# A helical minibinder against a fibroblast growth factor

This site on an amniote fibroblast growth factor poses a problem of mixed chemistry. An N-terminal helix rich in tryptophan and leucine offers a greasy surface, but arginines flank it, and the neighbouring strands and loops interleave nonpolar and charged groups. A binder has to cover the greasy parts without burying a polar group that has no partner.

Target sequence: MRHRLWLGLAWLLLARAPGAAGNPNTPRRPRSYPHLEGDVRWRRLFSSTHFFLRVDPSGQVQGTRWRHGQDSVIEIRSVLVGTVVIKAVYSGFYVAMNRWGRLYGSRVYTVDCRFQERIEENGYNTYASLRWRHRGRPMFLALDGRGSPRRGSRTRRHHLSTHFLSVLLS

Starting binder, 80 residues in two helices: SERQHLEIMLNRVEQEQRSDRRDFRYVMRLFRRLLRKHAGSREARRYFLRAMRLVTRGFRANMRELEQKRQWLIRQIRAA

Here is the predicted structure of the unmutated complex.
């Protein structure tokens, strides 16, 4: 869940207030509007294939069964509604996917780092590349049954390898 | 160093807590002003009171997340 959603809700409720029609200058000056960006959560992402997502010190995206590893603590930041950026907290690498569906760690924030986050019907989250598709189909962040990153071109929304639980830090 | 990196992250979390508290106080002041201006309307008062309740719940959830993050960082700094 995103930080600062409460603030966006506050502005929405203020804009839709009863009697707001009697105040035609209701849009507030930009310096009065709070930022809607900056929703930041620190979590571990646990795949339905039973691996925690990690980015190792060399920047490789992998899975691990070790629930207490520092490399699996990730920051999920909302940059737009439904759009997140995923960053390994200790190493500083962004999780990224290139146009061929290869997952990698990036030191630099780019369009490759943007994912569409959805909550699926089973309660798990999926993360599709915002920029890149394969033959018109979305490409997903995925860890296979061995804990290795799966190429995005081989992913589907309903595959267990693309489903993650957002786990609180312990 | 790892400790220095953790301390930078802790400072950023604490700055975000302060900023969020400031924004919350500002927004609640606006709701209270509107509640006062529409004191003669039962429907408007009900709307603003409900709005304040919803925003407060969201703010508190946000602050719990930040406090969890803050405490986790403090533990990591002590272990470093």
């Amino acid at each position: 869940m995103r930080h600062r959603l409460w603030l966006g809700l506050a502005w929405l409720l203020l804009a839709r207030a009863p009697g707001a029609a009697g105040n035609p200058n209701t849009p507030r000056r930009p310096r009065s509007y709070p930022h809607l960006e900056g929703d930041v959560r620190w979590r571990r992402l646990f795949s339905s294939t039973h691996f925690f997502l990690r980015v190792d010190p060399s920047g490789q995206v992998q899975g691990t069964r070790w629930r207490h590893g520092q490399d699996s603590v990730i920051e999920i930041r909302s940059v737009l509604v439904g759009t997140v950026v995923i960053k390994a907290v200790y190493s500083g690498f962004y999780v990224a996917m290139n146009r061929w569906g290869r997952l990698y760690g990036s030191r630099v924030y780019t369009v490759d780092c943007r994912f569409q986050e959805r909550i699926e019907e089973n309660g798990y989250n999926t993360y599709a590349s915002l920029r890149w598709r394969h033959r018109g189909r979305p490409m997903f962040l995925a860890l296979d049954g061995r804990g290795s990153p799966r190429r995005g071109s081989r992913t589907r929304r309903h595959h267990l390898s693309t489903h993650f639980l957002s786990v609180l830090l312990s | 160093s790892e400790r220095q990196h953790l301390e930078i992250m802790l400072n950023r979390v604490e700055q975000e807590q302060r900023s969020d508290r400031r924004d919350f106080r500002y927004v609640m002041r606006l709701f209270r002003r509107l509640l006062r201006k529409h004191a003669g309307s039962r429907e408007a008062r009900r709307y603003f009171l409900r709005a304040m309740r919803l925003v407060t719940r969201g703010f508190r959830a946000n602050m719990r997340e930040l406090e969890q993050k803050r405490q986790w960082l403090i533990r990591q700094i002590r272990a470093a």

All structures and binding effects described here were computed, and would need to be confirmed by experiment. A script chose the replacements, and each variant was built from and compared with the working design, the best one up to that point.

(1) With valine in place of Phe48, predicted binding was essentially unchanged. The phenyl ring, on the binder's second helix, had rested against target Ala17, and the shorter valine found no lasting partner. That contact therefore seemed dispensable, and the starting design remained the working design.

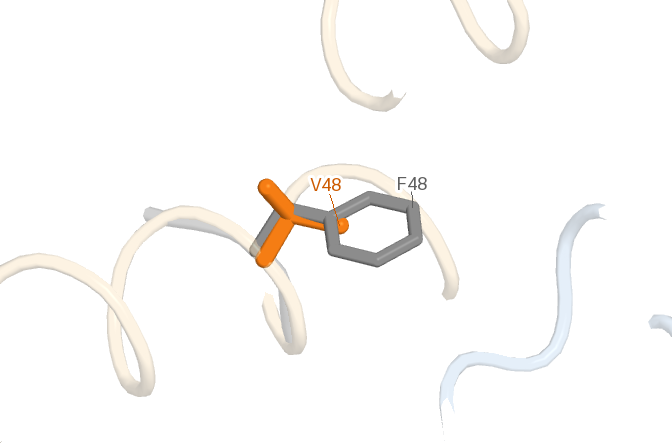
Valine in place of Phe48, with the old binder overlaid on the new pose and no target residue near enough to draw; close-ups show old side chains in gray, new ones in orange and target residues in blue. Each close-up shows one of several predicted models, with close polar atoms joined by dashes; only those that persist from model to model count as bonds in the text.

(2) Tyrosine in place of Leu30, together with isoleucine in place of Lys69, was inferior by the score. Leu30 had lain against target Trp11 and Leu14, while Lys69 had touched target Trp42 and hydrogen-bonded to the backbone of Val40. The variant could not be placed reliably. A bulky ring may have crowded the target helix, or the loss of lysine's amine may have mattered; neither replacement was kept.

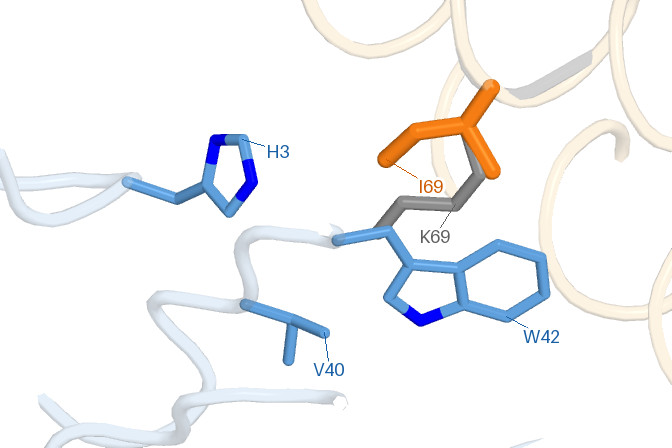
Isoleucine in place of Lys69, overlaid on the earlier pose beside target His3, Val40 and Trp42.

(3) Glutamine in place of both Leu30 and Asn62 left predicted affinity about level. Gln30 still met target Leu14 but not Trp11, and the longer amide at 62 reached target Arg4 as well as Trp6. Either both changes were tolerated or their effects cancelled. The working design stayed as it was.

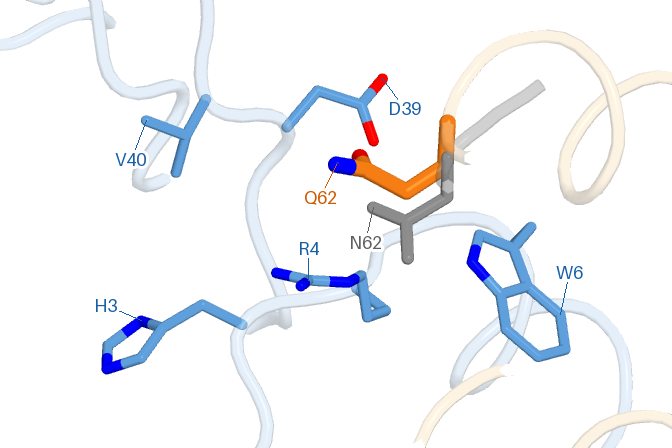
Glutamine in place of Asn62, with target His3, Arg4, Trp6, Asp39 and Val40.

(4) Predicted binding was much the same with asparagine in place of Asp20. This first-helix position kept its contact with target Trp6 and gained a hydrogen bond to Arg4. A neutral amide apparently served as well as a carboxylate beside that arginine, and it was not adopted.

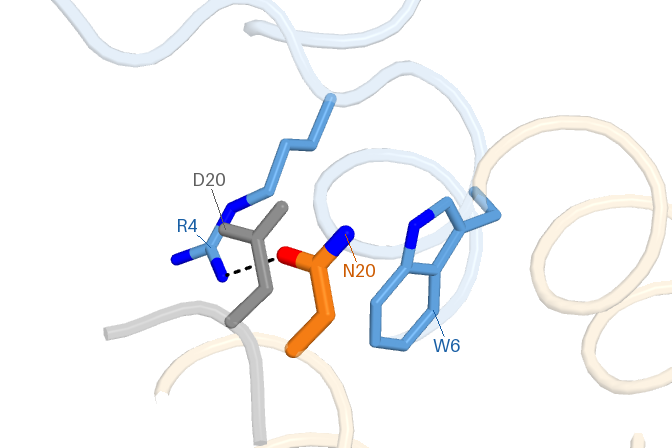
Asparagine in place of Asp20, next to target Arg4 and Trp6.

(5) Glycine in place of Phe31 was predicted to weaken binding. The ring had covered Ala10, Leu13 and Leu14 on the target helix, and without it no dependable pose emerged. Glycine probably left this nonpolar patch uncovered, and it may also have loosened the binder's first helix. Phe31 stayed.

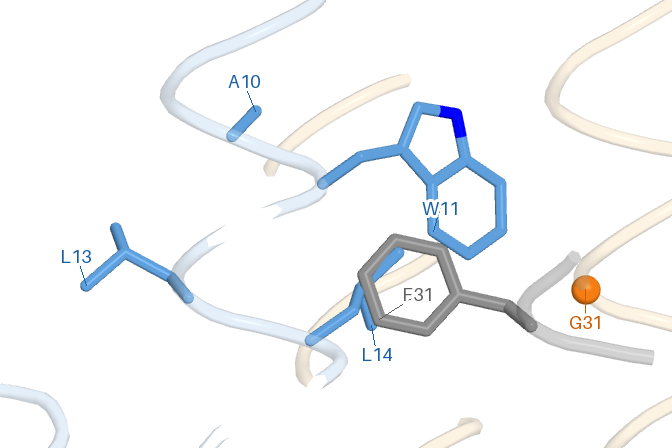
Glycine in place of Phe31, with target Ala10, Trp11, Leu13 and Leu14.

(6) Aspartate in place of Glu2 made no appreciable difference to predicted binding. Near the binder's N-terminus, the glutamate had only grazed target Gln70 and Tyr90, and the shorter acid made no persistent contact. There had evidently been little to lose, and the variant was set aside.

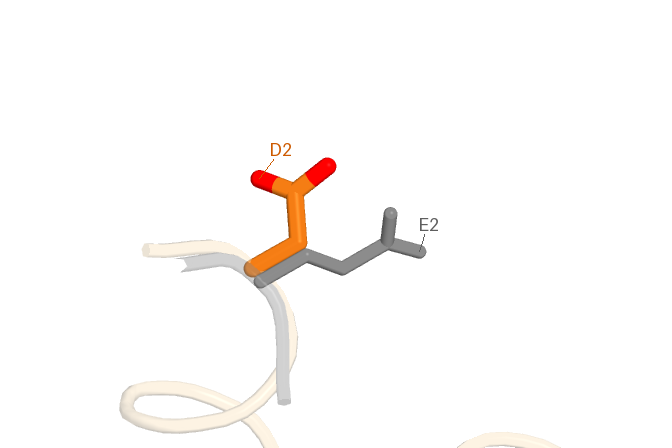
Aspartate in place of Glu2, with the old binder overlaid on the new pose and no target residue within drawing range.

(7) With methionine in place of Glu7, predicted affinity rose. The glutamate had had no regular partner, whereas methionine settled against Leu165 and Val167 on a target strand. The binder shifted, bringing its Ile8 onto target Gly123 and Tyr124 and its Leu10 onto Leu168. It gave up contacts with target Val89 and Tyr90, along with the salt bridge from its Glu65 to target Arg43. A flexible, nonpolar side chain plausibly suited this greasy patch better than a charge did. This variant became the working design.

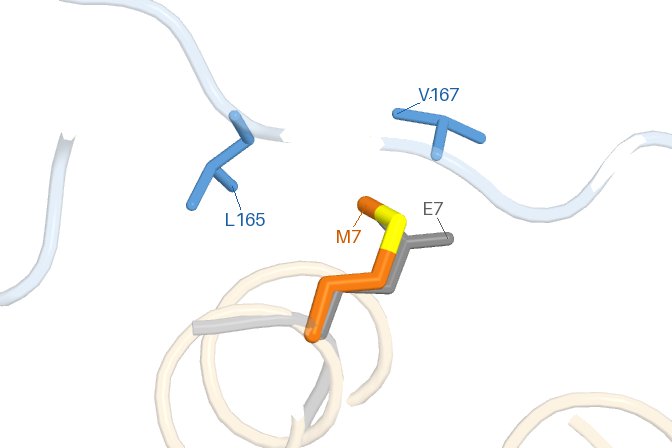
Methionine in place of Glu7, with the old binder overlaid on the new pose, beside target Leu165 and Val167.

(8) Alanine in place of Glu14, combined with lysine in place of Arg78, left predicted binding roughly unchanged. Glu14 had formed a salt bridge with target Arg43, and Arg78 had brushed Ser170; neither new residue held a contact. The pose moved, and Met7 left its patch, but binder Glu16 and Asp20 paired with target Arg2. These new salt bridges may have offset the losses. Neither replacement was carried forward.

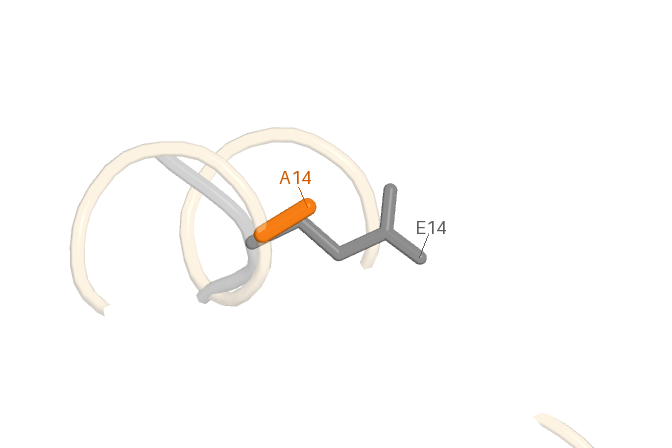
Alanine in place of Glu14, with the old binder overlaid on the new pose and no target residue close enough to show.

(9) Predicted binding was weaker with valine in place of Ile8 and glutamine in place of Glu16. Ile8 had fitted against target Gly123, Tyr124 and Leu165, a contact that valine did not maintain. Position 16 went from skimming target His3 to lying against Arg2. As the binder shifted, Met7 and Leu10 also lost their nonpolar partners, and renewed contacts by Glu65 and Lys69 apparently did not compensate. The shorter side chain at 8 was a plausible cause, although it was not tested alone. Both replacements were dropped.

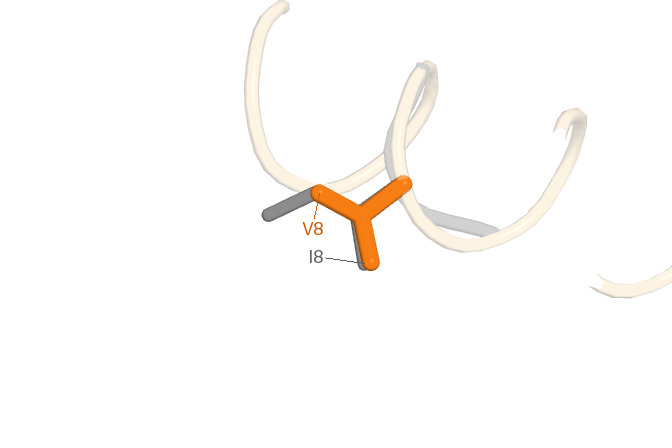
Valine in place of Ile8, with the old binder overlaid on the new pose and no target residue near enough to appear.

(10) Phenylalanine in place of Leu10 and aspartate in place of Glu65 together reduced predicted binding. The ring met target Leu168 just as leucine had, while the shortened acid on the second helix lost touch with target His3. These small differences did not clearly explain the decline, and the working design was retained.

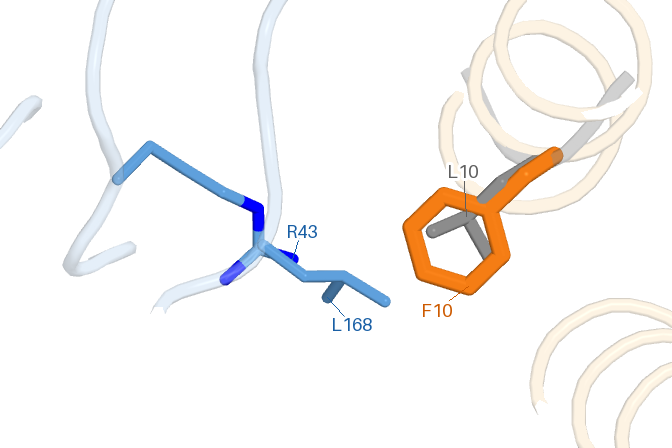
Phenylalanine in place of Leu10, with target Arg43 and Leu168.

(11) Predicted affinity fell sharply with methionine in place of Arg12. The binder's arginine had donated a hydrogen bond to the backbone of Glu121, in a target loop, and the variant had no trustworthy pose. Methionine offers length but neither a side-chain donor nor a positive charge, which suggested that arginine's polar tip helped locate the first helix against this acidic loop. Arg12 was kept.

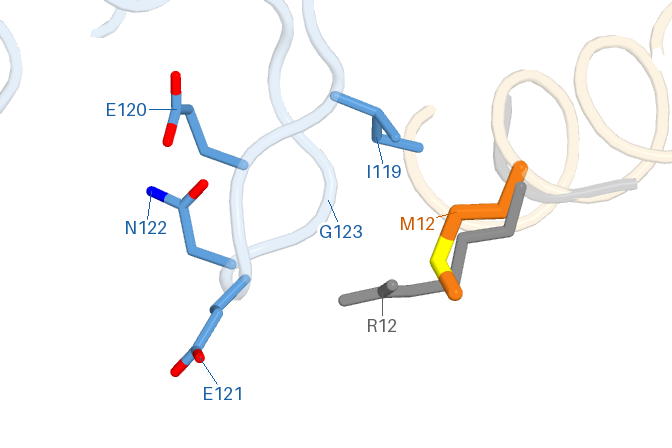
Methionine in place of Arg12, overlaid on the earlier pose near target Ile119, Glu120, Glu121, Asn122 and Gly123.

(12) Tyrosine in place of Phe31, paired with leucine in place of Val55, was far inferior by the score. Both original residues had faced the target helix, Phe31 at Ala10, Leu13 and Leu14, and Val55 at Trp6 and Ala10. The variant's placement was uncertain. A buried hydroxyl, extra bulk at 55, or both could have spoiled a close fit, and the pair was discarded.

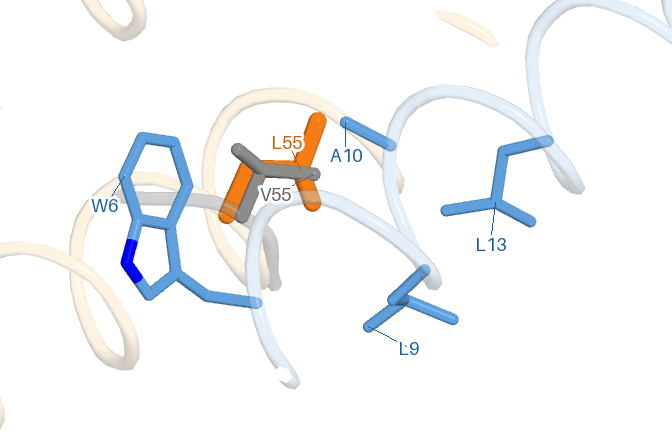
Leucine in place of Val55, overlaid on the earlier pose with target Trp6, Leu9, Ala10 and Leu13.

(13) With phenylalanine in place of Gly58, predicted binding was neither clearly stronger nor weaker. Glycine had scarcely reached target Trp6, while the ring lay against both Trp6 and Leu9. Binder Leu54 and Val55 also gained Leu9, but Met7 lost target Leu165, Asp23 lost Leu7 and Val27 lost Trp11. The second helix had room for a ring here, though the gains seemed to be paid for elsewhere. Gly58 remained.

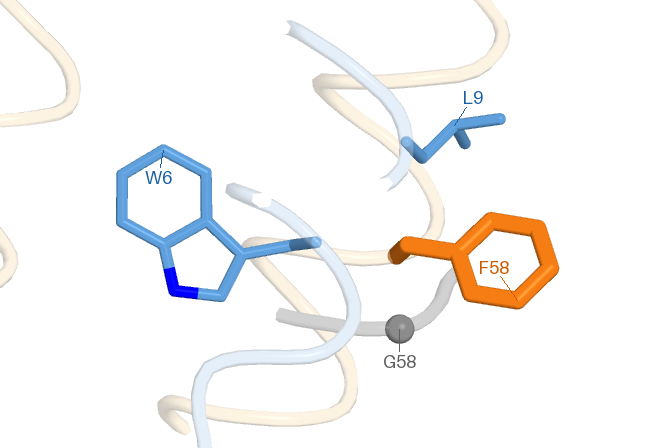
Phenylalanine in place of Gly58, against target Trp6 and Leu9.

(14) Leucine in place of Ala51, along with aspartate in place of Glu65, was predicted to weaken binding greatly. Ala51 had sat against target Leu13 and Glu65 against His3, and no convincing pose was found for the variant. Asp65 had also appeared in the milder decline of variant 10, so crowding at 51 was a reasonable but unproven suspicion. Neither replacement was retained.

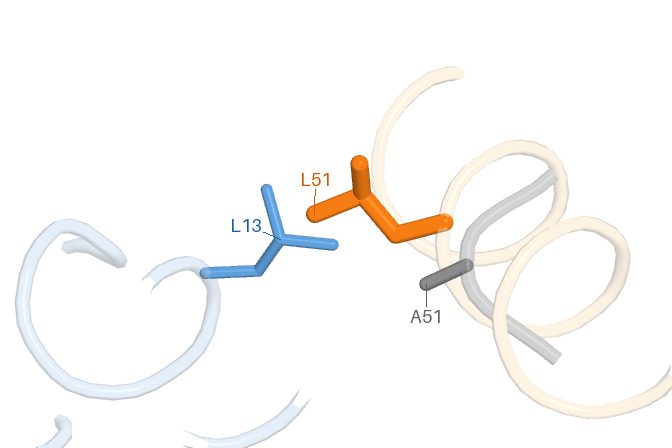
Leucine in place of Ala51, beside target Leu13.

(15) With isoleucine in place of Gln4 and glutamine in place of Leu30, predicted binding was much stronger. Gln4 had hydrogen-bonded to target Tyr124, whereas isoleucine made only glancing contact with His50, Tyr124 and Leu165. Gln30 kept target Leu14 and exchanged Trp11 for Pro27. Isoleucine may have suited the edge of the nonpolar strand patch, but these contacts hardly accounted for so large a gain. Gln30 had brought no net benefit in variant 3, though in a different setting, so the credit could not be assigned to either replacement. Both were carried forward.

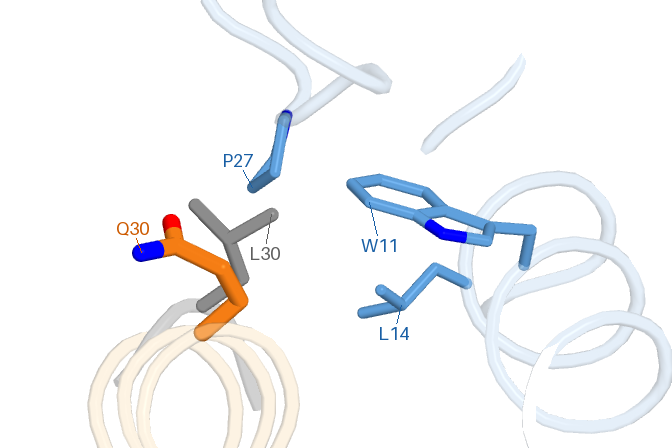
Glutamine in place of Leu30, with target Trp11, Leu14 and Pro27.

Variant 15 was the best design overall. It differed from the start by Ile4, Met7 and Gln30, was far superior to it by the score, and had a confidently predicted interface.

Final binder: SERIHLMIMLNRVEQEQRSDRRDFRYVMRQFRRLLRKHAGSREARRYFLRAMRLVTRGFRANMRELEQKRQWLIRQIRAA

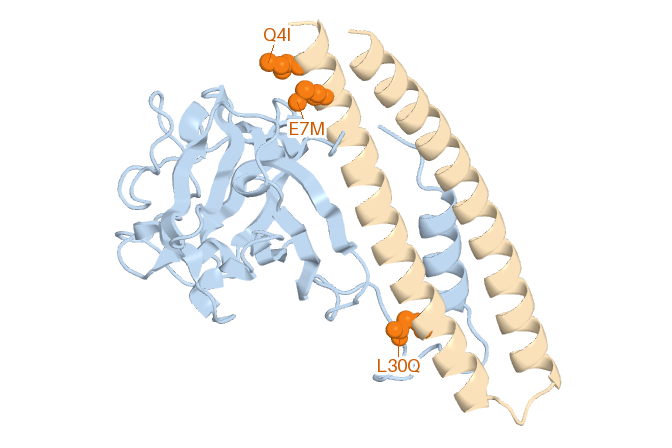
The final complex, with the target in pale blue, the binder in pale orange and the side chains that differ from the start as orange spheres.

The predictions favored a binder that covered two nonpolar surfaces. Against the target's N-terminal helix, that meant phenylalanine at binder position 31 and compact side chains at 51 and 55, with Phe24, Val27, Tyr47 and Phe59 completing the modelled face. Against target Tyr124, Leu165, Val167 and Leu168, it meant aliphatic side chains on the first helix: Met7, Ile8 and Leu10. Ile4 and Gln30 were supported only as a pair.

Among the polar contacts, the predictions most clearly favored Arg12, a positively charged donor for the backbone of target Glu121. In the final model, binder Asn11 also hydrogen-bonded to target Gly123 and Asn125, and acids at 14, 20, 23 and 65 paired with target arginines, although the charges at 14 and 20 had appeared replaceable. Positions 2, 48 and 58 tolerated the changes tried.

The computed results argued against glutamate at 7, glycine at 31 and methionine at 12. More tentatively, since these came in pairs, they discouraged shortening Ile8 or Glu65 and adding bulk at 10, 30, 31, 51 or 55.